# Mutating a minibinder against glycine cleavage system H protein

The target is the bacterial glycine cleavage system H protein.

Target sequence: MSNKPEDLRYTKEHEWLKLDGESAYIGITEYAAEQLGDVVHVELPQPNDEFNKDEAFGVVESVKSVSDMYMPVSAKVIQSNESLLENAGIINEEPYNEGWIVKILITEPTELEDLMTHDQYKEFINDEL

Starting binder sequence: PPPTDEEILEIYIRAIERRLDRYEAAVRAGGSGERSRRRVRRALRSLILAIIRFLEIVYELLQ

Computed backbone of the complex, before any changes:
């Protein structure tokens, strides 16, 4: 699976979403991974866990921070990327590809309209600087 | 510079506090349905995992 950043949707909390029909993959952006530093641990949700939009669904831990990850749209978890339990550093190495975090079933499709395009996200992180 | 031991522990203590707040909020919002019970259980599991992680970090710092 190879995700191009321009094909993704983004949140202000630096999550990305790759739409796949009624499902999606979720991860964190390269920018977020760079800000965190080396990722050493993750806490992942279980299959069938349900989350509202903006609810914390997991944790990413780096050498200097413990940060929540927030669900971009209301969803039910299909599966988590359990490879990250053995090697969380994949998030730093391949944040848009093998570093995906969860696959979800979208339960409120209209919430996709709230997400940023890649160009909007680039402008957003540039303005925060 | 790298964080001090105290700064590291503070990071994990704050993570526990967030989980405790979420657990208490889930309990307070609780309805009688299965969805409500699953959300409370999930919040409790997350709190327990944060505590376990904190204890692991303390153990590592005492080495």
């Amino acid at each position: 699976m190879s995700n191009k950043p321009e094909d993704l949707r983004y949140t202000k909390e630096h999550e990305w979403l790759k739409l796949d029909g009624e499902s999606a993959y979720i991860g964190i952006t390269e920018y977020a991974a760079e800000q965190l530093g080396d990722v050493v641990h993750v806490e992942l949700p279980q299959p069938n866990d349900e989350f509202n939009k903006d609810e914390a669904f997991g944790v990413v831990e780096s050498v200097k921070s413990v940060s929540d990850m927030y669900m971009p749209v209301s969803a039910k978890v299909i599966q988590s990327n359990e490879s990250l339990l053995e090697n969380a550093g994949i998030i730093n190495e391949e944040p848009y590809n093998e570093g995906w975090i969860v696959k979800i079933l979208i339960t409120e499709p209209t919430e996709l309209e709230d997400l940023m395009t890649h160009d909007q996200y680039k402008e957003f992180i540039n303005d925060e600087l | 510079p790298p964080p001090t031991d105290e700064e590291i522990l503070e990071i994990y203590i704050r993570a526990i506090e967030r989980r405790l707040d979420r657990y208490e909020a889930a309990v307070r919002a609780g309805g009688s349905g299965e969805r409500s019970r699953r959300r409370v259980r999930r919040a409790l599991r997350s709190l327990i995992l944060a505590i376990i992680r904190f204890l692991e970090i303390v153990y590592e710092l005492l080495q």

All structures and outcomes here are computed predictions, not measurements, and real binding may differ.

## 1. What happens on changing arginine 19 to lysine?

Arg19, on the binder's first helix, forms a salt bridge with the target's Asp68. The mutation is strongly disfavored by the calculation, and the starting design remains the running best. The variant cannot be placed reliably on the target. Since lysine keeps the positive charge, arginine's longer reach or its broad, hydrogen-bonding tip probably matters here.

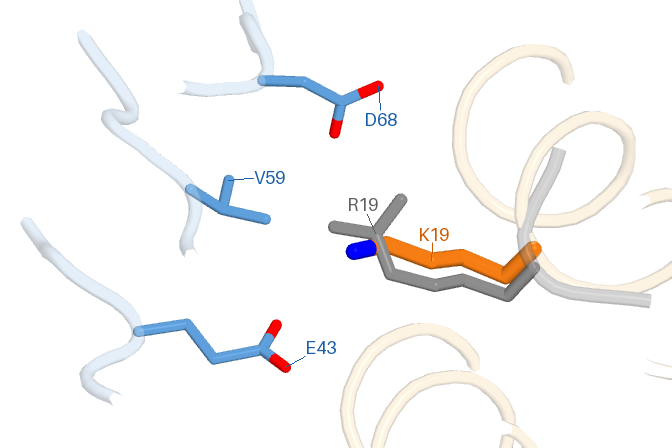
Arginine 19 to lysine, with the old side chain in gray, the new one in orange and the target's Glu43, Val59 and Asp68 in blue. Dashes in these pictures mark polar contacts in a single prediction; the discussion ignores those that don't recur across predictions.

## 2. What does serine 46 to phenylalanine do?

Ser46, on the binder's second helix, has no consistent contact with the target. The calculation favors the mutation, which enters the running best. The new ring brushes the target's Glu43, Leu44, Pro45, Phe57 and Gly58, and likely covers a largely nonpolar patch that serine is too small to reach.

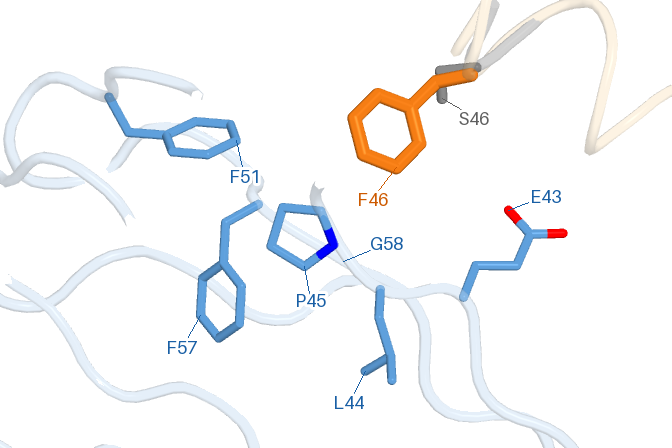
Serine 46 to phenylalanine, beside the target's Leu44, Pro45, Phe51 and Phe57.

## 3. How do arginine 38 to histidine and arginine 45 to tyrosine fare together?

On the binder's second helix, Arg38 grazes target Glu50, while Arg45 rests against target Gln46 and forms a salt bridge with target Asp49. The pair is strongly disfavored and is dropped.

The histidine only skims target Asp49, and the tyrosine finds no lasting partner. Binder Arg35 and Arg39 also lose their bonds to target Glu50. Removing two positive charges beside acidic residues plausibly explains the result, though the cost cannot be divided between the mutations.

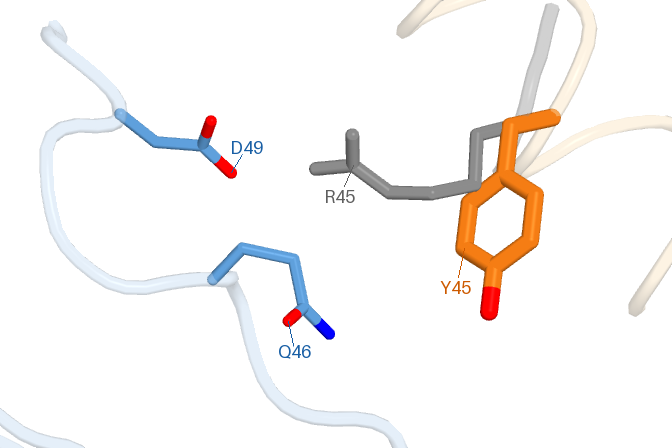
Arginine 45 to tyrosine, with the target's Gln46 and Asp49.

## 4. What follows from arginine 22 to lysine?

Arg22, on the binder's first helix, pairs its charge with target Asp68. The calculation strongly disfavors lysine, so arginine stays. Lys22 still makes the same salt bridge, and the contacts therefore do not explain the loss. Keeping a charge pair is no guarantee of keeping the predicted affinity.

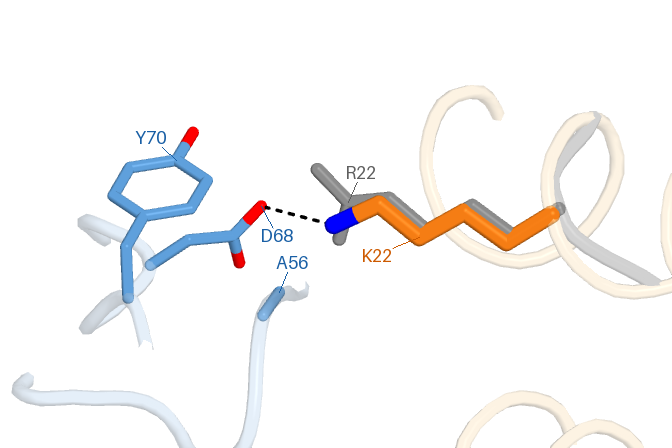
Arginine 22 to lysine, near the target's Ala56, Asp68 and Tyr70.

## 5. What is the effect of alanine 50 to glutamine?

Ala50, on the binder's second helix, makes only glancing contact with target Glu43. This mutation is disfavored and is left behind. The glutamine brushes the target's Val59, Glu61 and Val66, while binder Leu49 and Arg53 settle against target Glu43 and Glu61, respectively. Added contact is evidently not enough, perhaps because the polar amide sheds water without gaining a hydrogen bond to the target.

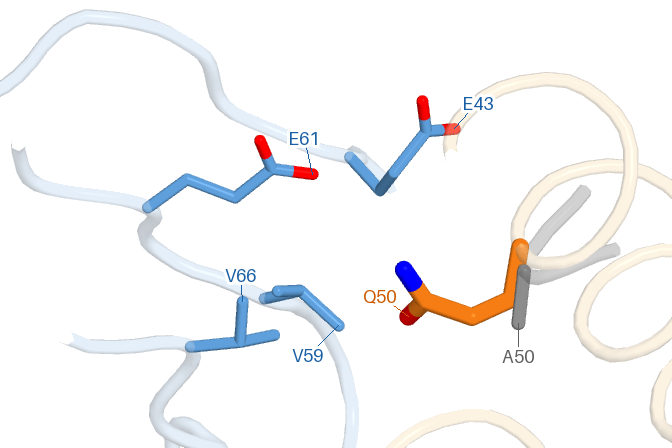
Alanine 50 to glutamine, among the target's Glu43, Val59, Glu61 and Val66.

## 6. How does the design respond to arginine 39 to alanine?

From the binder's second helix, Arg39 hydrogen-bonds to the backbone of target Glu50 and forms a salt bridge with target Glu55. The calculation disfavors alanine, leaving the running best unchanged. The short side chain keeps no regular contact with the target, so the loss of both polar links is the likely cost.

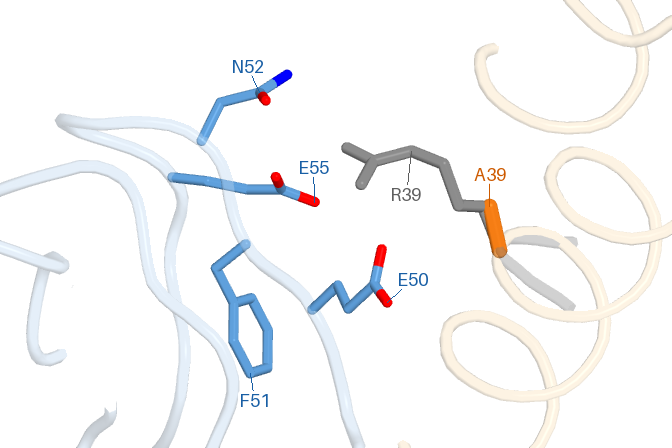
Arginine 39 to alanine, facing the target's Glu50, Phe51, Asn52 and Glu55.

## 7. What comes of arginine 53 to leucine?

Further along the binder's second helix, Arg53 lies against target His41 and makes a salt bridge with target Glu61. Leucine is strongly disfavored and is not kept. No dependable arrangement of the complex emerges. Leucine offers nonpolar surface but cannot pair with a carboxylate, which suggests that the charge helps hold the helix in place.

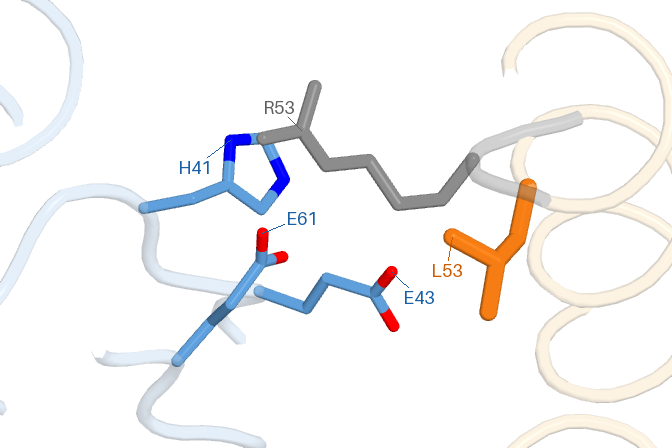
Arginine 53 to leucine, with the variant laid onto the earlier design's pose beside the target's His41, Glu43 and Glu61.

## 8. What happens with arginine 39 to lysine plus phenylalanine 46 to serine?

Binder Arg39 bonds to the target's Glu55 and Glu50 backbone, and binder Phe46 skims the patch around target Pro45 and Phe57. The calculation strongly disfavors the combination, and neither mutation is retained.

The lysine keeps the salt bridge but not the backbone hydrogen bond, and the serine trades the ring's contacts for a hydrogen bond to target Glu43. Binder Leu49 also leans on Glu43, while binder Arg45 loses its salt bridge to target Asp49. Undoing trial 2 probably accounts for part of the decline, and lysine may add to it.

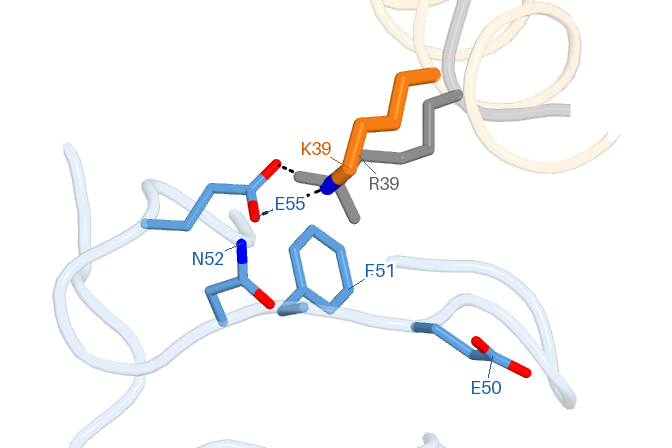
Arginine 39 to lysine, with the target's Glu50, Phe51, Asn52 and Glu55.

## 9. What do phenylalanine 46 to tryptophan and leucine 49 to asparagine do together?

Binder Phe46 sits lightly on the target's nonpolar patch, and Leu49, a helical turn away, just reaches target Glu43. The pair is disfavored, so the running best stands.

The tryptophan presses against the target's Glu43, Leu44, Phe57, Gly58 and Val59, the asparagine grazes Glu43, and binder Ile11 gains contact with target Lys64. This fuller packing does not account for the outcome, and either mutation could be responsible.

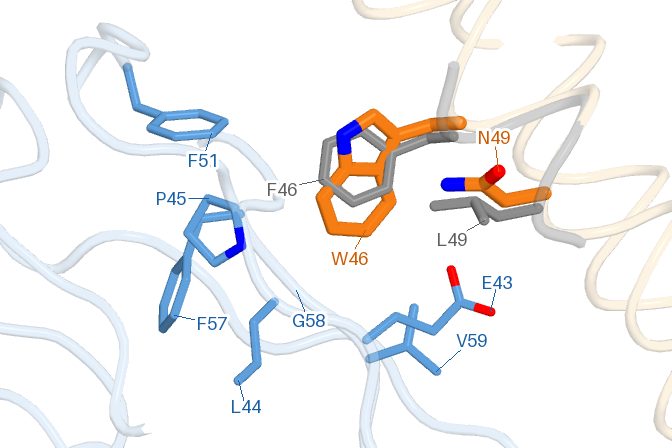
Phenylalanine 46 to tryptophan and leucine 49 to asparagine, near the target's Glu43, Leu44, Phe57, Gly58 and Val59.

## 10. How does arginine 53 to tyrosine fare?

Binder Arg53 combines packing against target His41 with a salt bridge to target Glu61. The calculation disfavors tyrosine by a wide margin, and it is discarded. As with leucine, the binder's position becomes uncertain. Neither an aliphatic nor an aromatic neutral side chain substitutes, which strengthens the inference that positive charge matters here.

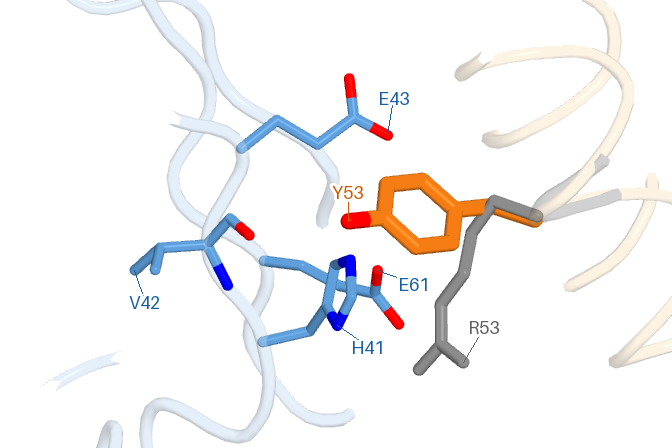
Arginine 53 to tyrosine, with the variant overlaid on the earlier design's pose near the target's His41, Val42, Glu43 and Glu61.

## 11. What results from arginine 35 to asparagine with phenylalanine 46 to leucine?

Early in the binder's second helix, Arg35 forms a salt bridge with target Glu50, while binder Phe46 brushes the nonpolar patch. This variant is strongly disfavored and goes no further. Its placement is too uncertain for new contacts to be read. The missing charge, the missing ring or both could be the cause.

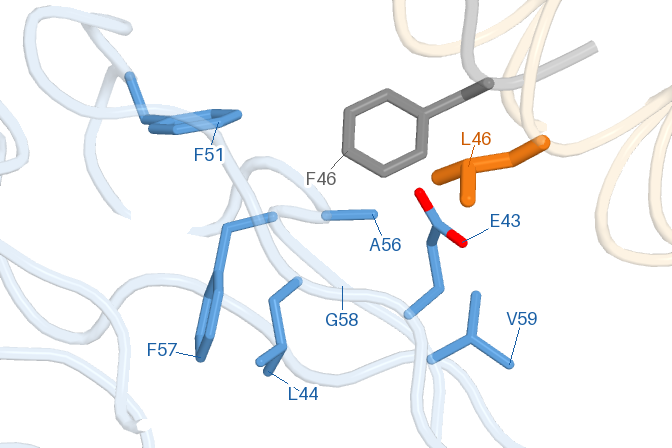
Phenylalanine 46 to leucine, with the target's Glu43, Leu44, Phe51 and Phe57.

## 12. What is the effect of proline 1 to serine with phenylalanine 46 to serine?

Pro1, in the binder's opening loop, has no stable target contact, whereas binder Phe46 lightly meets the patch around target Phe57. The calculation disfavors the pair, and both are set aside.

Binder Ser1 stays free of the target, and Ser46 again hydrogen-bonds to target Glu43. That glutamate also gains a salt bridge from binder Arg19 and packing from binder Leu49, but binder Arg45 loses its bridge to target Asp49. Given trial 2, removal of the ring is the likelier cause. The larger fall in trial 8 hints that binder Lys39 carries its own cost.

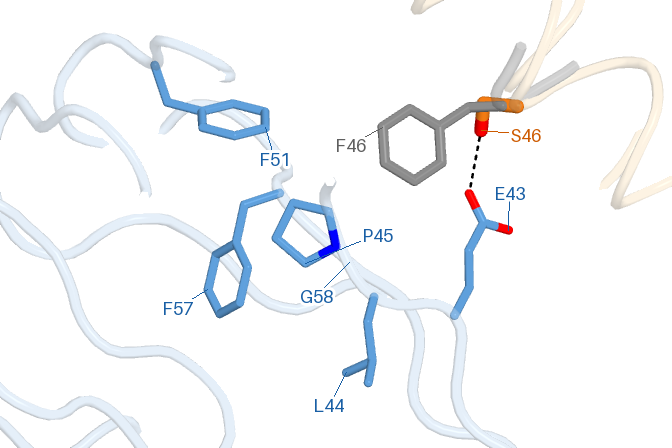
Phenylalanine 46 to serine, beside the target's Glu43, Pro45, Phe51 and Phe57.

## 13. What does leucine 49 to glutamine do?

Binder Leu49 is only in marginal contact with target Glu43. Glutamine is favored by the calculation and joins Phe46 in the running best. It touches Glu43 just as lightly, but binder Phe46 now rests against target Phe51. A polar side chain may suit the acidic neighbor better, or the benefit may come indirectly from the seating of the ring.

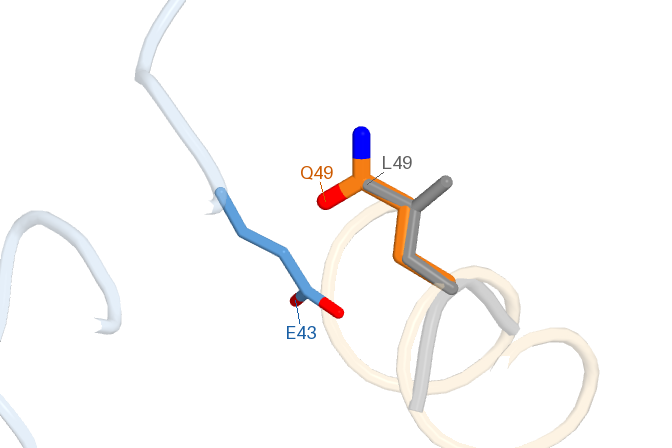
Leucine 49 to glutamine, next to the target's Glu43.

## 14. How do arginine 18 to histidine and arginine 22 to histidine fare together?

Both arginines reach from the binder's first helix to form salt bridges with target Asp68, and Arg18 also hydrogen-bonds to the backbone of target Val66. The calculation strongly disfavors the double mutation, so both arginines remain. The model finds no trustworthy way to dock the variant. Histidine is shorter and mostly uncharged at neutral pH, so it probably cannot sustain these links, although neither mutation is tested alone.

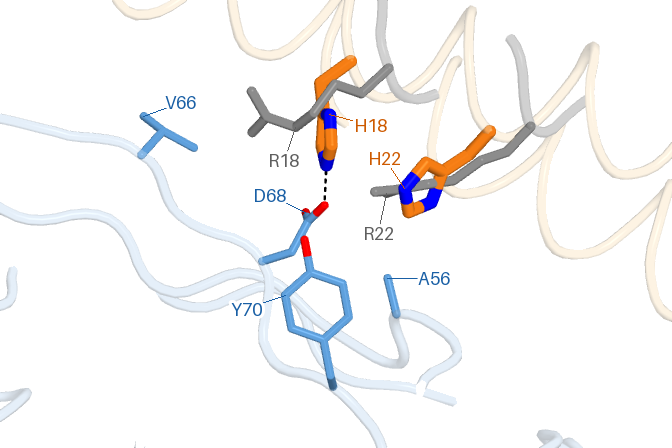
Arginine 18 to histidine and arginine 22 to histidine, around the target's Ala56, Val66, Asp68 and Tyr70.

## 15. What follows from tyrosine 12 to histidine with arginine 14 to aspartate?

On the binder's first helix, Tyr12 lies against target Glu61 and Val66 and hydrogen-bonds to that glutamate, while Arg14 has no regular target partner. The pair is favored, and both mutations pass into the running best.

The histidine keeps the packing without the hydrogen bond, the aspartate stays off the interface, and binder Phe46 closes onto target Pro45. That snugger fit may contribute, but the trial does not show which mutation earns the gain.

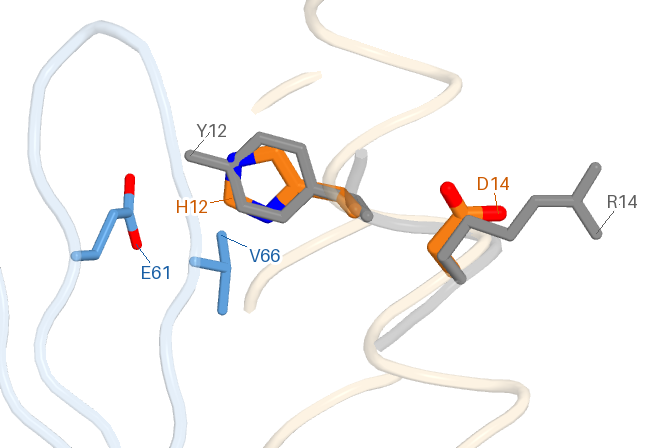
Tyrosine 12 to histidine and arginine 14 to aspartate, with the target's Glu61 and Val66.

## 16. What happens on changing tyrosine 59 to arginine?

Tyr59, near the end of the binder's second helix, makes no sustained contact with the target. The calculation is about neutral on the mutation, which is not adopted. The arginine finds no partner either. Elsewhere, binder Arg19 gains a salt bridge to target Asp68, and binder Phe46 loses its packing against target Phe57. Extra positive charge seems to offer little away from the interface.

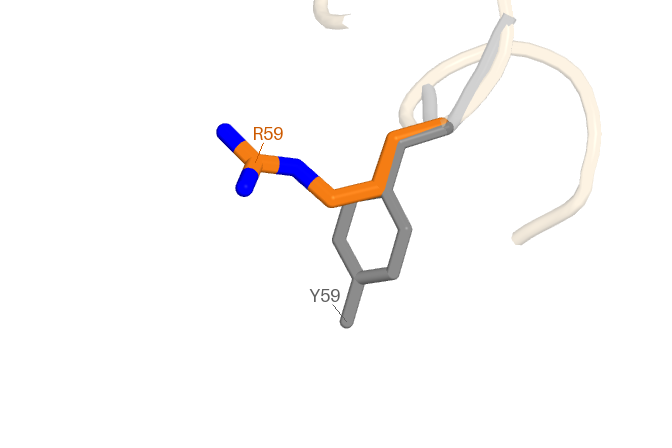
Tyrosine 59 to arginine, with no target residue close enough to be drawn.

## 17. What does arginine 45 to tyrosine do on its own?

Binder Arg45 lies along target Gln46 and pairs with target Asp49. Tyrosine is strongly disfavored, and the running best is unchanged.

The ring merely grazes Gln46, and the salt bridge is gone. Binder Phe46 also loses its packing against target Phe51 and Phe57. Binder Arg19 switches from target Glu43 to Asp68, and binder Arg39 regains its hydrogen bond to the target's Glu50 backbone. The lost charge pair and loosened ring likely outweigh these adjustments, and this mutation alone may be enough to explain trial 3.

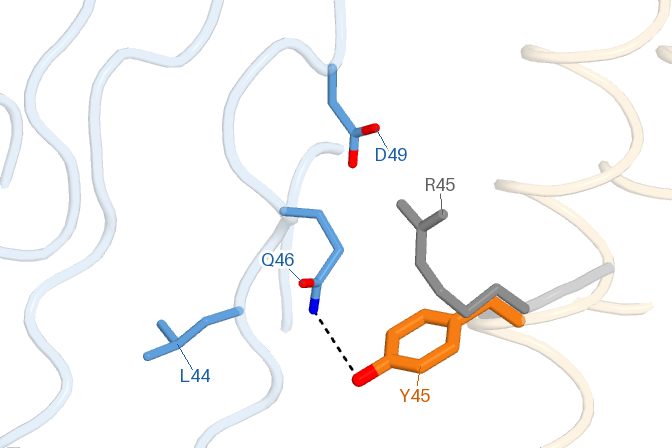
Arginine 45 to tyrosine, near the target's Leu44, Gln46 and Asp49.

## 18. How does the design respond to isoleucine 57 to valine?

Ile57, late in the binder's second helix, just brushes target Glu61. Valine is neither clearly favored nor disfavored, so isoleucine stays. The light contact persists, and binder His12 gains a hydrogen bond to the same glutamate. At the rim of the interface, one carbon fewer probably matters little.

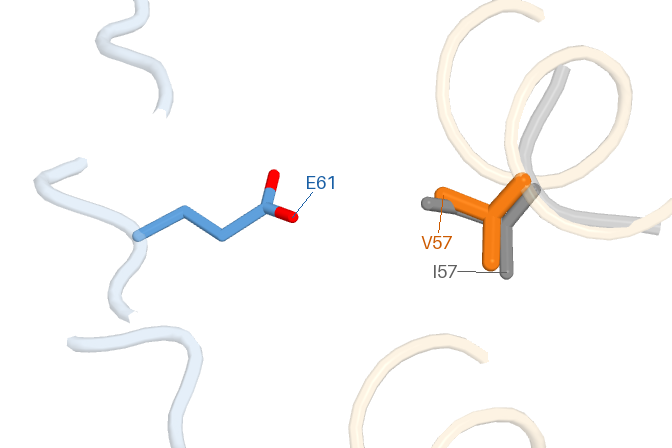
Isoleucine 57 to valine, beside the target's Glu61.

## 19. What comes of arginine 45 to isoleucine?

In the running best, binder Arg45 still contacts target Gln46 and holds its salt bridge to target Asp49. The calculation strongly disfavors isoleucine, and it is not carried forward. The new side chain has no steady hold on the target, and binder Phe46 loses its packing against target Pro45 and Phe57. As with tyrosine, this suggests that the arginine both supplies a charge pair and helps seat the neighboring ring.

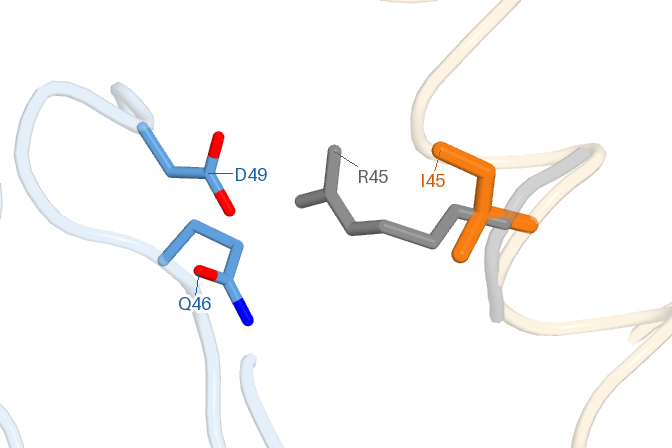
Arginine 45 to isoleucine, facing the target's Gln46 and Asp49.

## The overall best design

The best design carries serine 46 to phenylalanine, leucine 49 to glutamine, tyrosine 12 to histidine and arginine 14 to aspartate. The calculation strongly favors it over the start and predicts its interface with confidence.

Final binder sequence: PPPTDEEILEIHIDAIERRLDRYEAAVRAGGSGERSRRRVRRALRFLIQAIIRFLEIVYELLQ

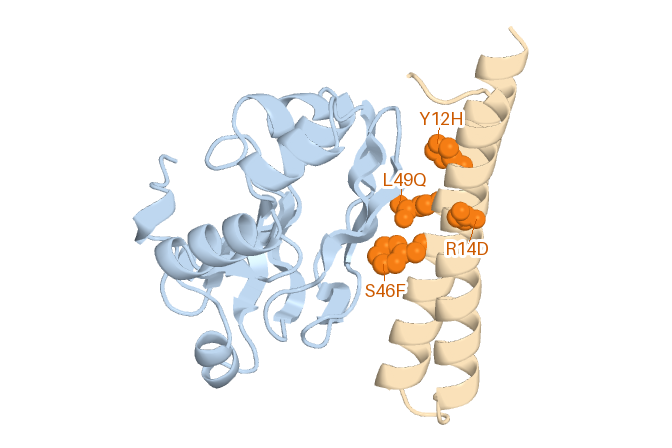
The whole final complex, with the target in pale blue, the binder in pale orange and the side chains that differ from the start as orange spheres.

## What this target wants from a binder

The predictions favor arginines placed opposite the target's acidic side chains. On the binder's first helix, Arg18 and Arg22 pair with target Asp68, and Arg19 with target Glu43 in the final design. On the second, Arg35 pairs with target Glu50, Arg39 and Arg42 with target Glu55, Arg45 with target Asp49, and Arg53 with target Glu61.

Alongside these charges, they favor phenylalanine at binder position 46, against the target's Pro45, Phe51 and Phe57, and glutamine over leucine at binder position 49. Binder Ile11, His12 and Ala15 supply packing around target Val66, though His12 is favored only as tested with Asp14, and Ile11, Ala15 and Arg42 are never varied.

The predictions argue against replacing the salt-bridging arginines, even with lysine at binder positions 19 and 22. They also disfavor serine at binder position 46 and glutamine in place of the small Ala50, while the mutations tried at positions 57 and 59 change little. Predicted binding appears to depend more on where charges and nonpolar surfaces sit than on how many the binder has.